The target was a bacterial PIN domain-containing protein.

Target sequence: MSKKIFVDSDVILDILCQREPHYEYAAYVFSLSDTKKIVLYTTSLVFSNVYYILRKLLGIQKSKEALRKLRSLVKVIPIEEKEVDLALNSKFSDFEDALQYYTAMRYGIKILLTRNIKDYKEREIIVQTPKEFISDNKKIKV

Starting minibinder sequence: SFREIFDAIKRAIAADDDPEDKEKLAKNAITVHEIILDVNGPDQEEARELAAEFKAILRRIRQ

Backbone model:
């Protein structure tokens, strides 16, 4: 069935803000969302963080409009107390990265997409850039 | 390049045997490029052109 893919806040920002070098590959992956090929997941914390950035650029109304469109491309899964405890006890240097990683694991997601794989200190699930994901999954490329 | 990724999405739509997936691919591609326009403003002529191209593709799928 569809591959469950977690997308972190940086991949989302790469698309929204056209950040080189990854945004084009991330845009391709997001276009495949909610198909028989893949389903994309992120967290409400990611939406909060993206909103904070977009509000500075666009103001409240345009930021919400952009996030409604993003919401149509991704499913949101909850962060719970177990993920907070795991993150606090982890070797991750960035607390948000730890929260995203452990939340993906709890929900049985085997692949996490990020712009910089070195930021993720654990590899019990596959951690890739969007470009690496596309390269490794030739059925998705066509 | 941005055009190469566009062509890859277009090929993915053409190669998919499932009408529901074809429609979702086209709709998602439109949505992605409309978000880019929303955030980066009207100077994104390429994103505008690509959204329009995917809208034309979606119309053909729905025929």
């Amino acid at each position: 069935m569809s591959k469950k893919i977690f997308v972190d806040s940086d991949v989302i920002l790469d698309i929204l803000c056209q950040r080189e070098p990854h945004y084009e590959y991330a845009a391709y992956v997001f276009s495949l969302s909610d198909t028989k090929k893949i389903v994309l997941y992120t967290t409400s914390l990611v939406f909060s963080n993206v909103y904070y950035i977009l509000r500075k650029l666009l103001g409240i109304q345009k930021s919400k409009e952009a996030l409604r469109k993003l919401r149509s491309l991704v499913k949101v899964i909850p962060i719970e107390e177990k993920e907070v405890d795991l993150a606090l006890n982890s070797k991750f240097s960035d607390f948000e990265d730890a929260l995203q990683y452990y939340t993906a694991m709890r929900y049985g997601i085997k692949i996490l997409l990020t712009r910089n794989i070195k930021d993720y200190k654990e590899r019990e699930i596959i951690v890739q850039t969007p470009k690496e994901f596309i390269s490794d999954n030739k059925k998705i490329k066509v | 390049s941005f055009r190469e990724i566009f062509d890859a999405i277009k090929r993915a739509i053409a190669a998919d045997d499932d009408p529901e997936d074809k429609e979702k691919l086209a709709k998602n591609a439109i949505t992605v490029h409309e978000i880019i326009l929303d955030v980066n403003g009207p100077d994104q002529e390429e994103a505008r052109e690509l959204a329009a191209e995917f809208k034309a593709i979606l119309r053909r799928i729905r025929q």

All structures and changes in binding described here are computational predictions, not experimental observations.

The first design carried E34F, in the binder's second helix, where Glu34 had only grazed target Lys69. It was predicted to bind far worse than the starting design, which remained the running best. No reliable bound arrangement emerged. A large aromatic ring may have suited this peripheral position poorly, but the faint original contact did not explain so large a loss.

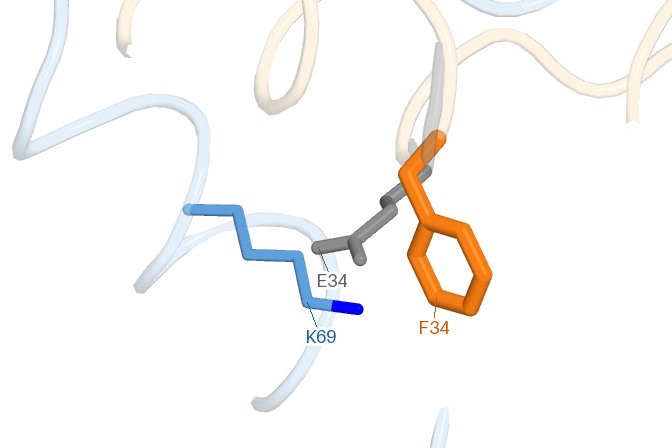
E34F laid onto the earlier pose beside target Lys69, with the old side chain in gray, the new one in orange and the target residue in blue. These views use one predicted model apiece and draw its polar contacts as dashes; the text counts only contacts that most of the models share.

D18K reversed the charge of a binder loop residue that had rested against target Lys36 and formed a salt bridge with it. Predicted affinity was essentially unchanged, and the edit was not kept. Lys18 found no lasting partner, and the salt bridge from binder Asp16 to target Lys37 also disappeared, suggesting that these ion pairs contributed little overall.

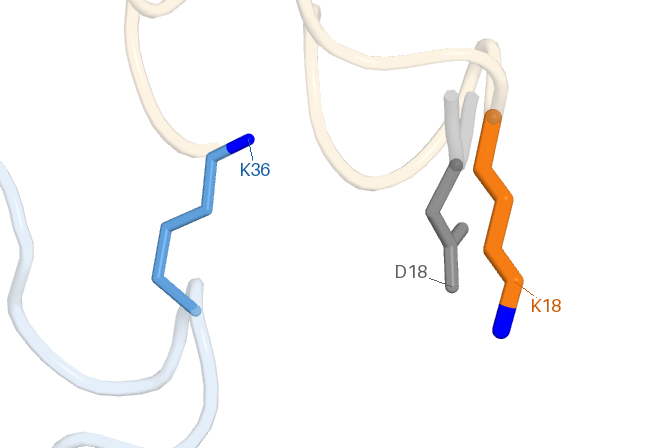
D18K shown with target Lys36.

The edit Q44D altered another binder loop, where Gln44 had hydrogen-bonded to target Gln18. This design was expected to bind about as well as the running best and was set aside. Asp44 made no persistent contact, and binder Asn40 lost its hydrogen bond to the backbone of target Leu16. Neither bond appeared to be essential.

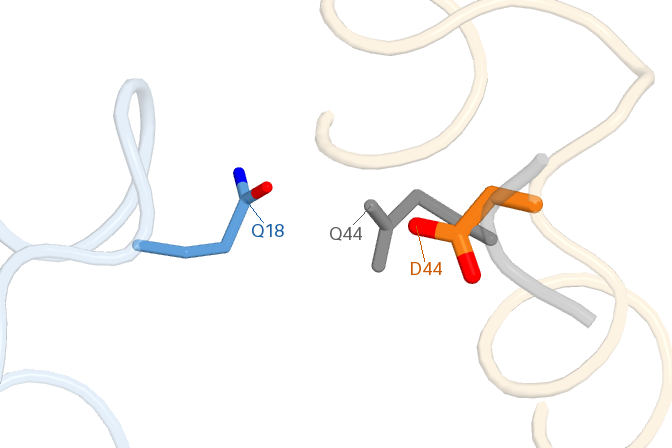
Q44D shown with target Gln18.

The next design combined T31I with Q44D. In the second helix, Thr31 had lain against target Lys69 and Leu73, while Gln44 had bonded to target Gln18. No appreciable change in affinity was predicted, so the starting design stayed in place. Ile31 touched the same residues as threonine, and Asp44 again lacked a partner. Extra hydrophobic bulk at position 31 seemed to be tolerated without reaching new surface.

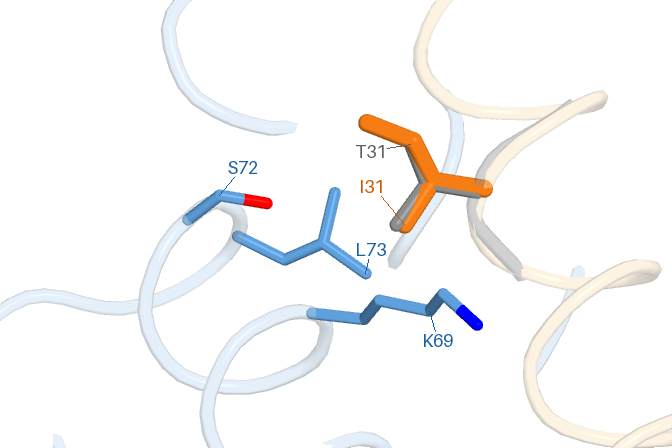
T31I beside target Lys69, Ser72 and Leu73.

E20D and I35Y were made together in the second helix. Glu20 had scarcely reached target Lys36, whereas Ile35 had nestled among target Leu16, Lys69 and Leu70. The pair was expected to reduce affinity sharply and was discarded. The complex could not be modelled with confidence. Crowding by the tyrosine ring was a plausible cause, although neither edit was tested alone.

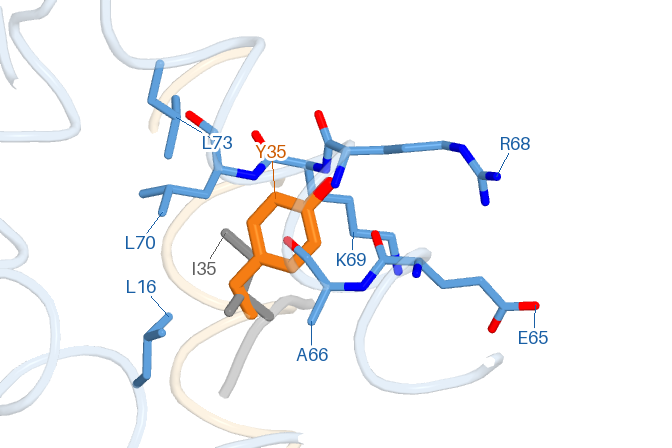
I35Y laid onto the earlier pose, near target Leu16, Lys69, Leu70 and Leu73.

N28T replaced a second-helix asparagine that had hydrogen-bonded to the backbone of target Ser31 and Ser33 and pressed against target Ser31 and Leu73. The result was expected to be a much weaker binder and was dropped. It had no well-defined placement on the target. Threonine is also polar, but its short, branched side chain probably could not reproduce the bonds made by the amide.

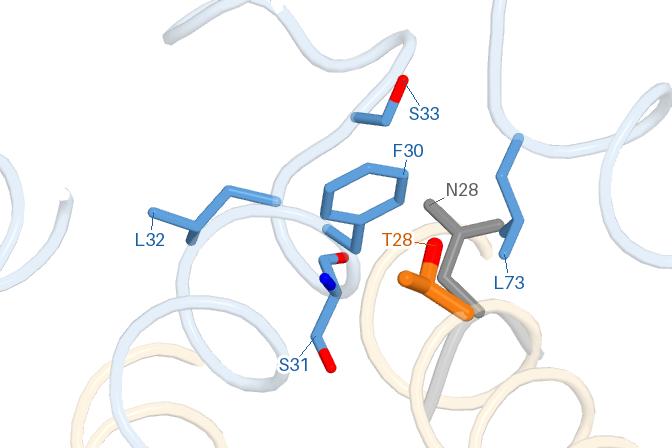
N28T laid onto the earlier pose, near target Ser31, Ser33 and Leu73.

In the first helix, F6M changed a phenylalanine that had made no consistent contact with the target. This design was predicted to bind better and became the running best. Met6 settled against target Ala27 and Tyr28, and binder Leu25 gained contact with target Thr35, although binder Gln44 lost its hydrogen bond. Flexible methionine probably conformed to a nonpolar patch that the rigid ring had not engaged.

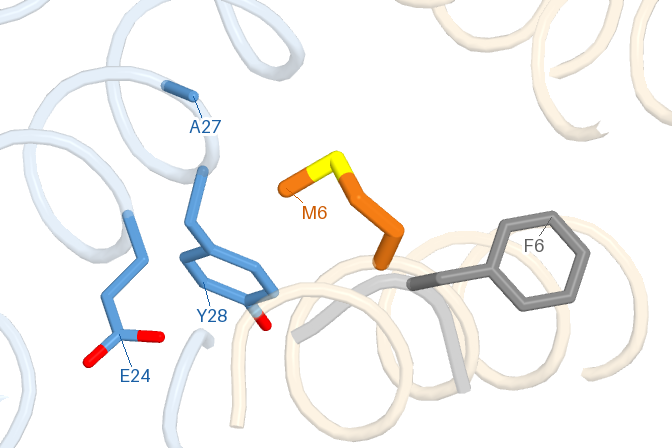
F6M beside target Glu24, Ala27 and Tyr28.

With Met6 in place, R11S and V32K were introduced together. Arg11, in the first helix, had brushed target Val142, and Val32, in the second, had sat against target Ala27 and Phe30. Binding was predicted to be far worse, and neither edit was retained. No dependable pose was obtained. Placing a charged lysine against hydrophobic surface seemed the likelier cause, though a role for Ser11 could not be excluded.

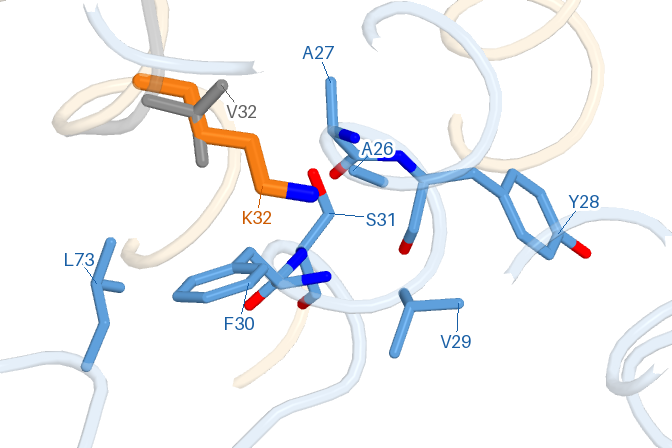
V32K laid onto the earlier pose, near target Ala27, Phe30, Ser31 and Leu73.

V39W lay near the end of the second helix, where Val39 had contacted target Leu16 and Leu54. The edit was expected to reduce affinity greatly and was rejected. The binder's position on the target became uncertain. Tryptophan preserved the hydrophobic character of the site but was probably too large for the space beside the leucines.

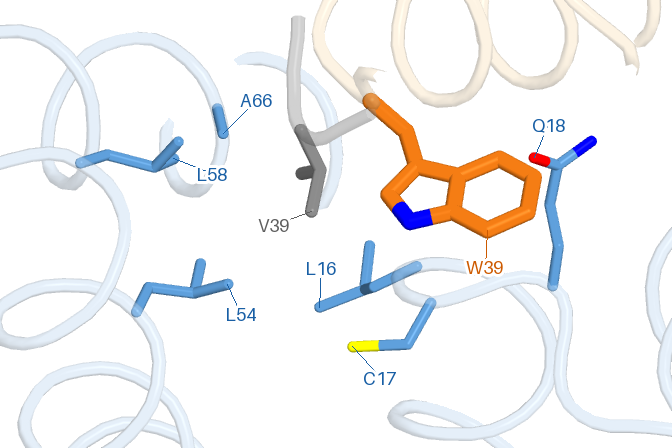
V39W laid onto the earlier pose, near target Leu16, Leu54 and Leu58.

D21E lengthened an acidic side chain early in the second helix. Asp21 had touched target Thr35 and Lys36 and hydrogen-bonded to the latter's backbone. The edit was expected to enhance affinity, and it joined F6M in the running best. Glu21 kept the same partners, while binder Lys24 lost its packing and salt bridge with target Asp34. The longer chain may have allowed a more relaxed geometry, but the contacts alone did not explain the gain.

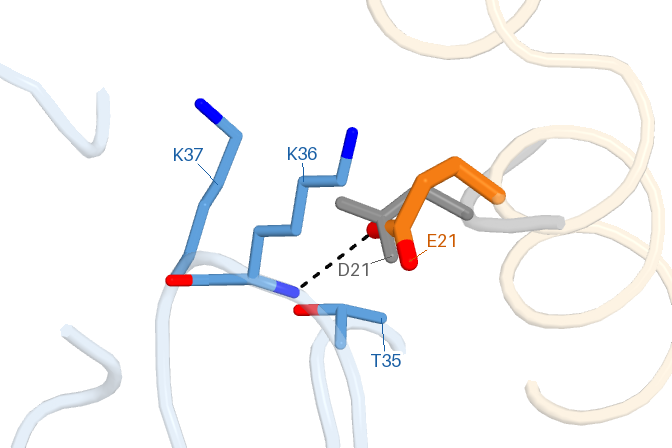
D21E beside target Thr35, Lys36 and Lys37.

Another design paired the reversal E21D with A29T, also in the second helix. Glu21 had engaged target Thr35 and Lys36, and Ala29 had only skimmed target Ser31. It was predicted to bind worse, leaving the running best unchanged. Thr29 hydrogen-bonded to target Ser31 and the salt bridge of binder Lys24 returned, but binder Met6, Ile9 and Leu25 each lost some packing. The return to aspartate could have accounted for the decline, so the effect of Thr29 remained unresolved.

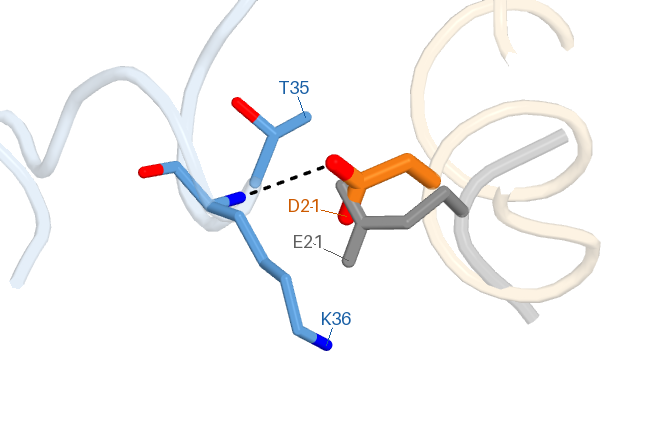
E21D beside target Thr35 and Lys36.

V39Y put tyrosine in place of the valine that lay against target Leu16 and Leu54. A far weaker binder was expected, and Val39 was retained. As with tryptophan, no convincing complex resulted, which supported the inference that this site lacked room for a large aromatic side chain.

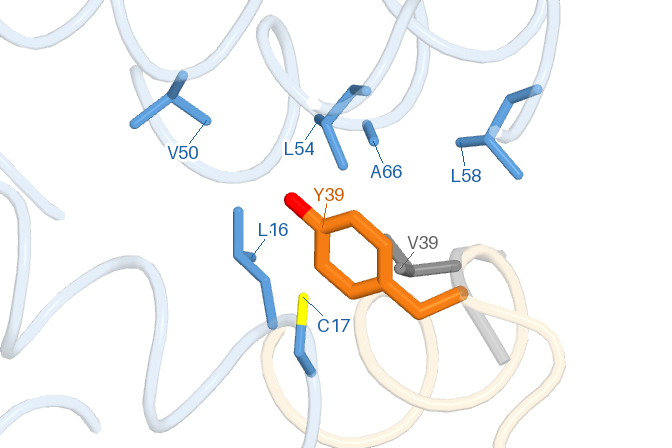
V39Y laid onto the earlier pose, near target Leu16, Val50, Leu54 and Leu58.

I9N and E21I changed the polarity of a residue in each of the first two helices. Ile9 had contacted target Tyr28, Ser31 and Leu32, while Glu21 had touched target Thr35 and Lys36 and bonded to the latter's backbone. Together the edits were expected to reduce affinity, and both were dropped. Asn9 stayed on target Tyr28 and hydrogen-bonded to Ser31 but no longer reached Leu32. Ile21 kept its packing without the backbone bond. Either the diminished hydrophobic contact or the missing bond could have been responsible.

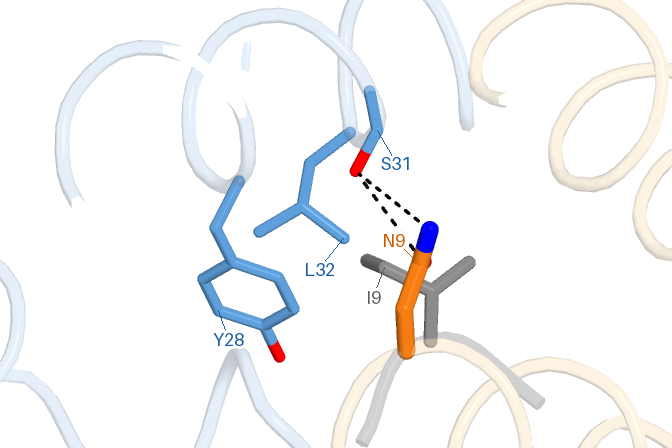
I9N beside target Tyr28, Ser31 and Leu32.

A12L and A47T replaced alanines in the first and third helices, neither of which had been in regular contact with the target. The design was expected to be a stronger binder, and both edits entered the running best. Leu12 reached target Ile140 and Val142, whereas Thr47 only just met target Gln18. Binder Ile36 and Asn40 gained contacts with target Ile15 and Cys17, respectively, and binder Gln44 regained its hydrogen bond. The added hydrophobic contact at position 12 offered a plausible explanation, but the two contributions were not separated.

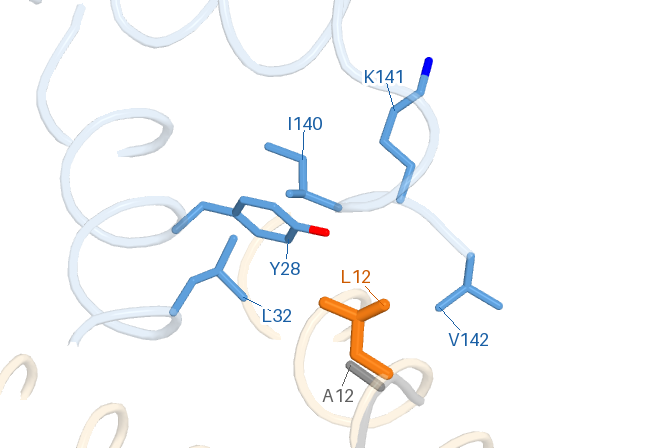
A12L beside target Tyr28, Leu32, Ile140 and Val142.

On this background, I35M exchanged the isoleucine that sat among target Leu16, Lys69 and Leu70. The design was predicted to bind about equally well and was not adopted. Met35 kept those partners and added target Leu73, while binder Asp38 and Val39 also gained packing and binder Asn40 lost some. A flexible nonpolar chain apparently fitted here, although the extra contacts brought no evident advantage.

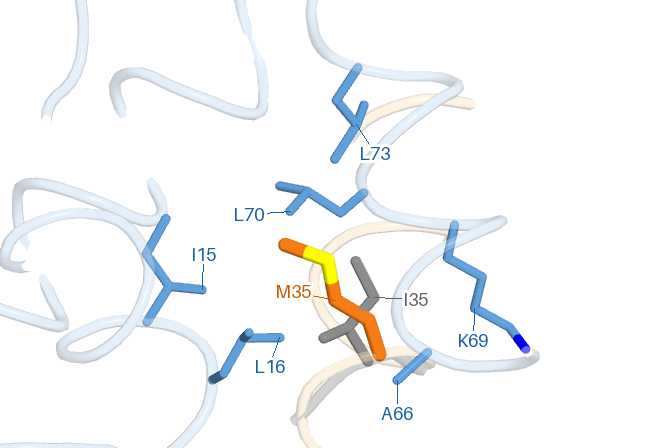
I35M among target Leu16, Lys69, Leu70 and Leu73.

I35K placed lysine at the same position, again replacing the isoleucine that touched target Leu16, Lys69 and Leu70. A large reduction in affinity was expected, and Ile35 stayed. The variant could not be placed reliably on the target. Because the similarly flexible methionine had been tolerated, the likely problem was a positive charge buried beside the target's leucines and close to its Lys69.

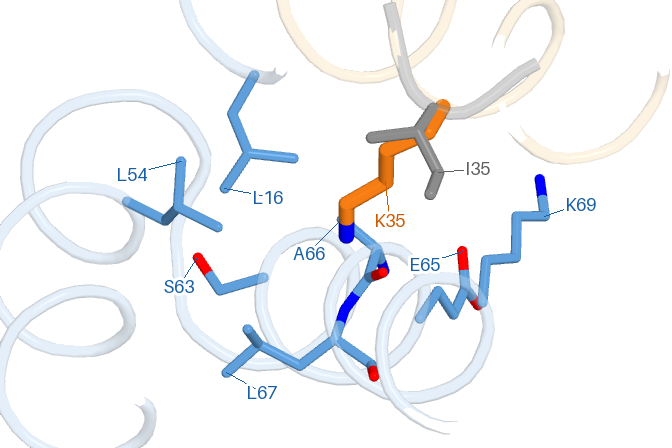
I35K laid onto the earlier pose, near target Leu16, Leu54, Ala66 and Lys69.

E34Q removed the charge from the second-helix glutamate that lightly touched target Lys69. Affinity was expected to remain similar, and the edit was not carried forward. Gln34 leaned more fully against that lysine. The negative charge therefore seemed dispensable, suggesting that the earlier result with phenylalanine reflected its bulk or hydrophobicity.

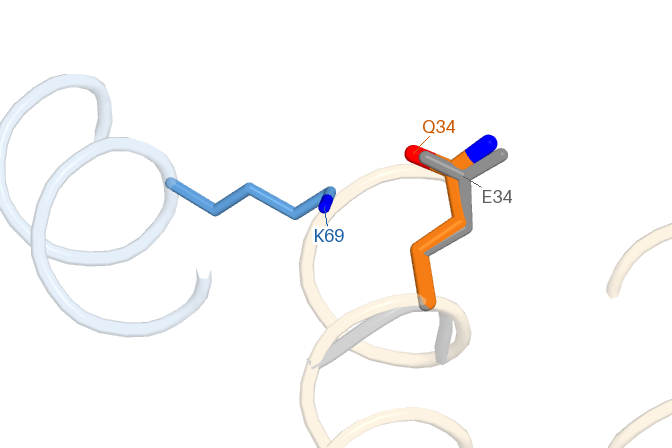
E34Q shown with target Lys69.

E21Q made the same exchange where Glu21 had contacted target Thr35 and Lys36 and bonded to the Lys36 backbone. This design was predicted to bind much like the running best and did not replace it. Gln21 preserved both the packing and the hydrogen bond. Together with the aspartate comparison, this suggested that reach, perhaps with hydrogen bonding, mattered more than charge.

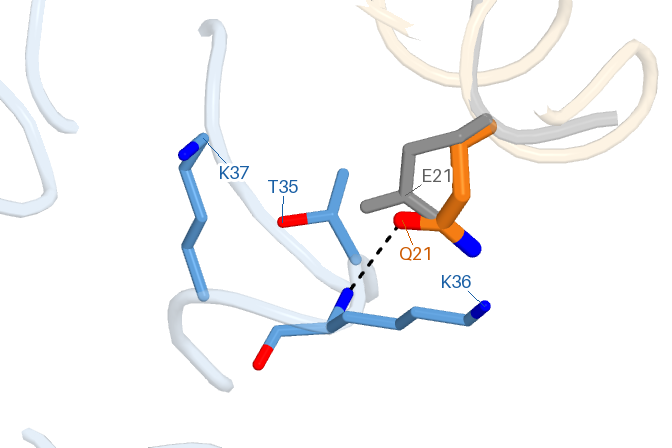
E21Q beside target Thr35, Lys36 and Lys37.

The best design overall carried F6M, A12L, D21E and A47T. It was predicted to bind far better than the starting design, and its interface was modelled with confidence.

Final sequence: SFREIMDAIKRLIAADDDPEEKEKLAKNAITVHEIILDVNGPDQEETRELAAEFKAILRRIRQ

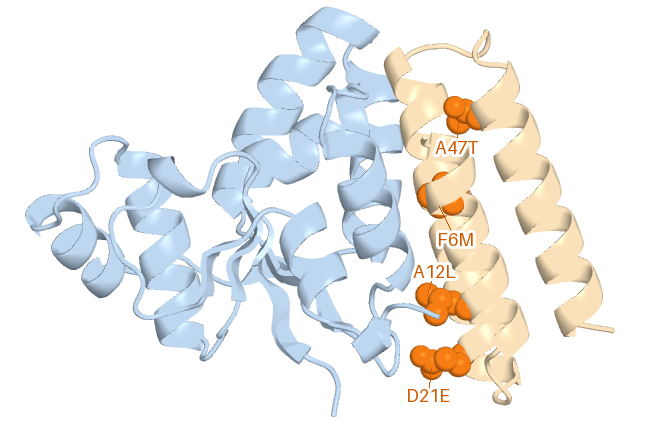
The whole final complex, with the target in pale blue, the binder in pale orange and the side chains that differ from the start as orange spheres.

Overall, the predictions favored a binder that presented closely fitting hydrophobic side chains from its first two helices. On the first, Phe2, Ile5, Ala8 and Ile9 covered the target helix from Tyr23 to Leu32, and methionine was preferred to phenylalanine at position 6. Binder Leu12, favored in combination with Thr47, extended this surface to target Ile140 and Val142. On the binder's second helix, Val32 met target Ala27 and Phe30, isoleucine or methionine at position 35 met target Leu16 and Leu70, and the compact Val39 met target Leu16 and Leu54.

Among the binder's polar residues, the predictions favored those that reached the target backbone: asparagine at position 28 and glutamate or glutamine at position 21. The negative charges at positions 18 and 34 and the hydrogen bond from position 44 appeared optional, and position 31 accepted threonine or isoleucine. The edits most clearly disfavored were aromatic rings at positions 34 and 39, lysine at 35 and threonine at 28. Tyrosine at 35, lysine at 32, asparagine at 9 and isoleucine at 21 also warranted caution, although each was tested only alongside another edit.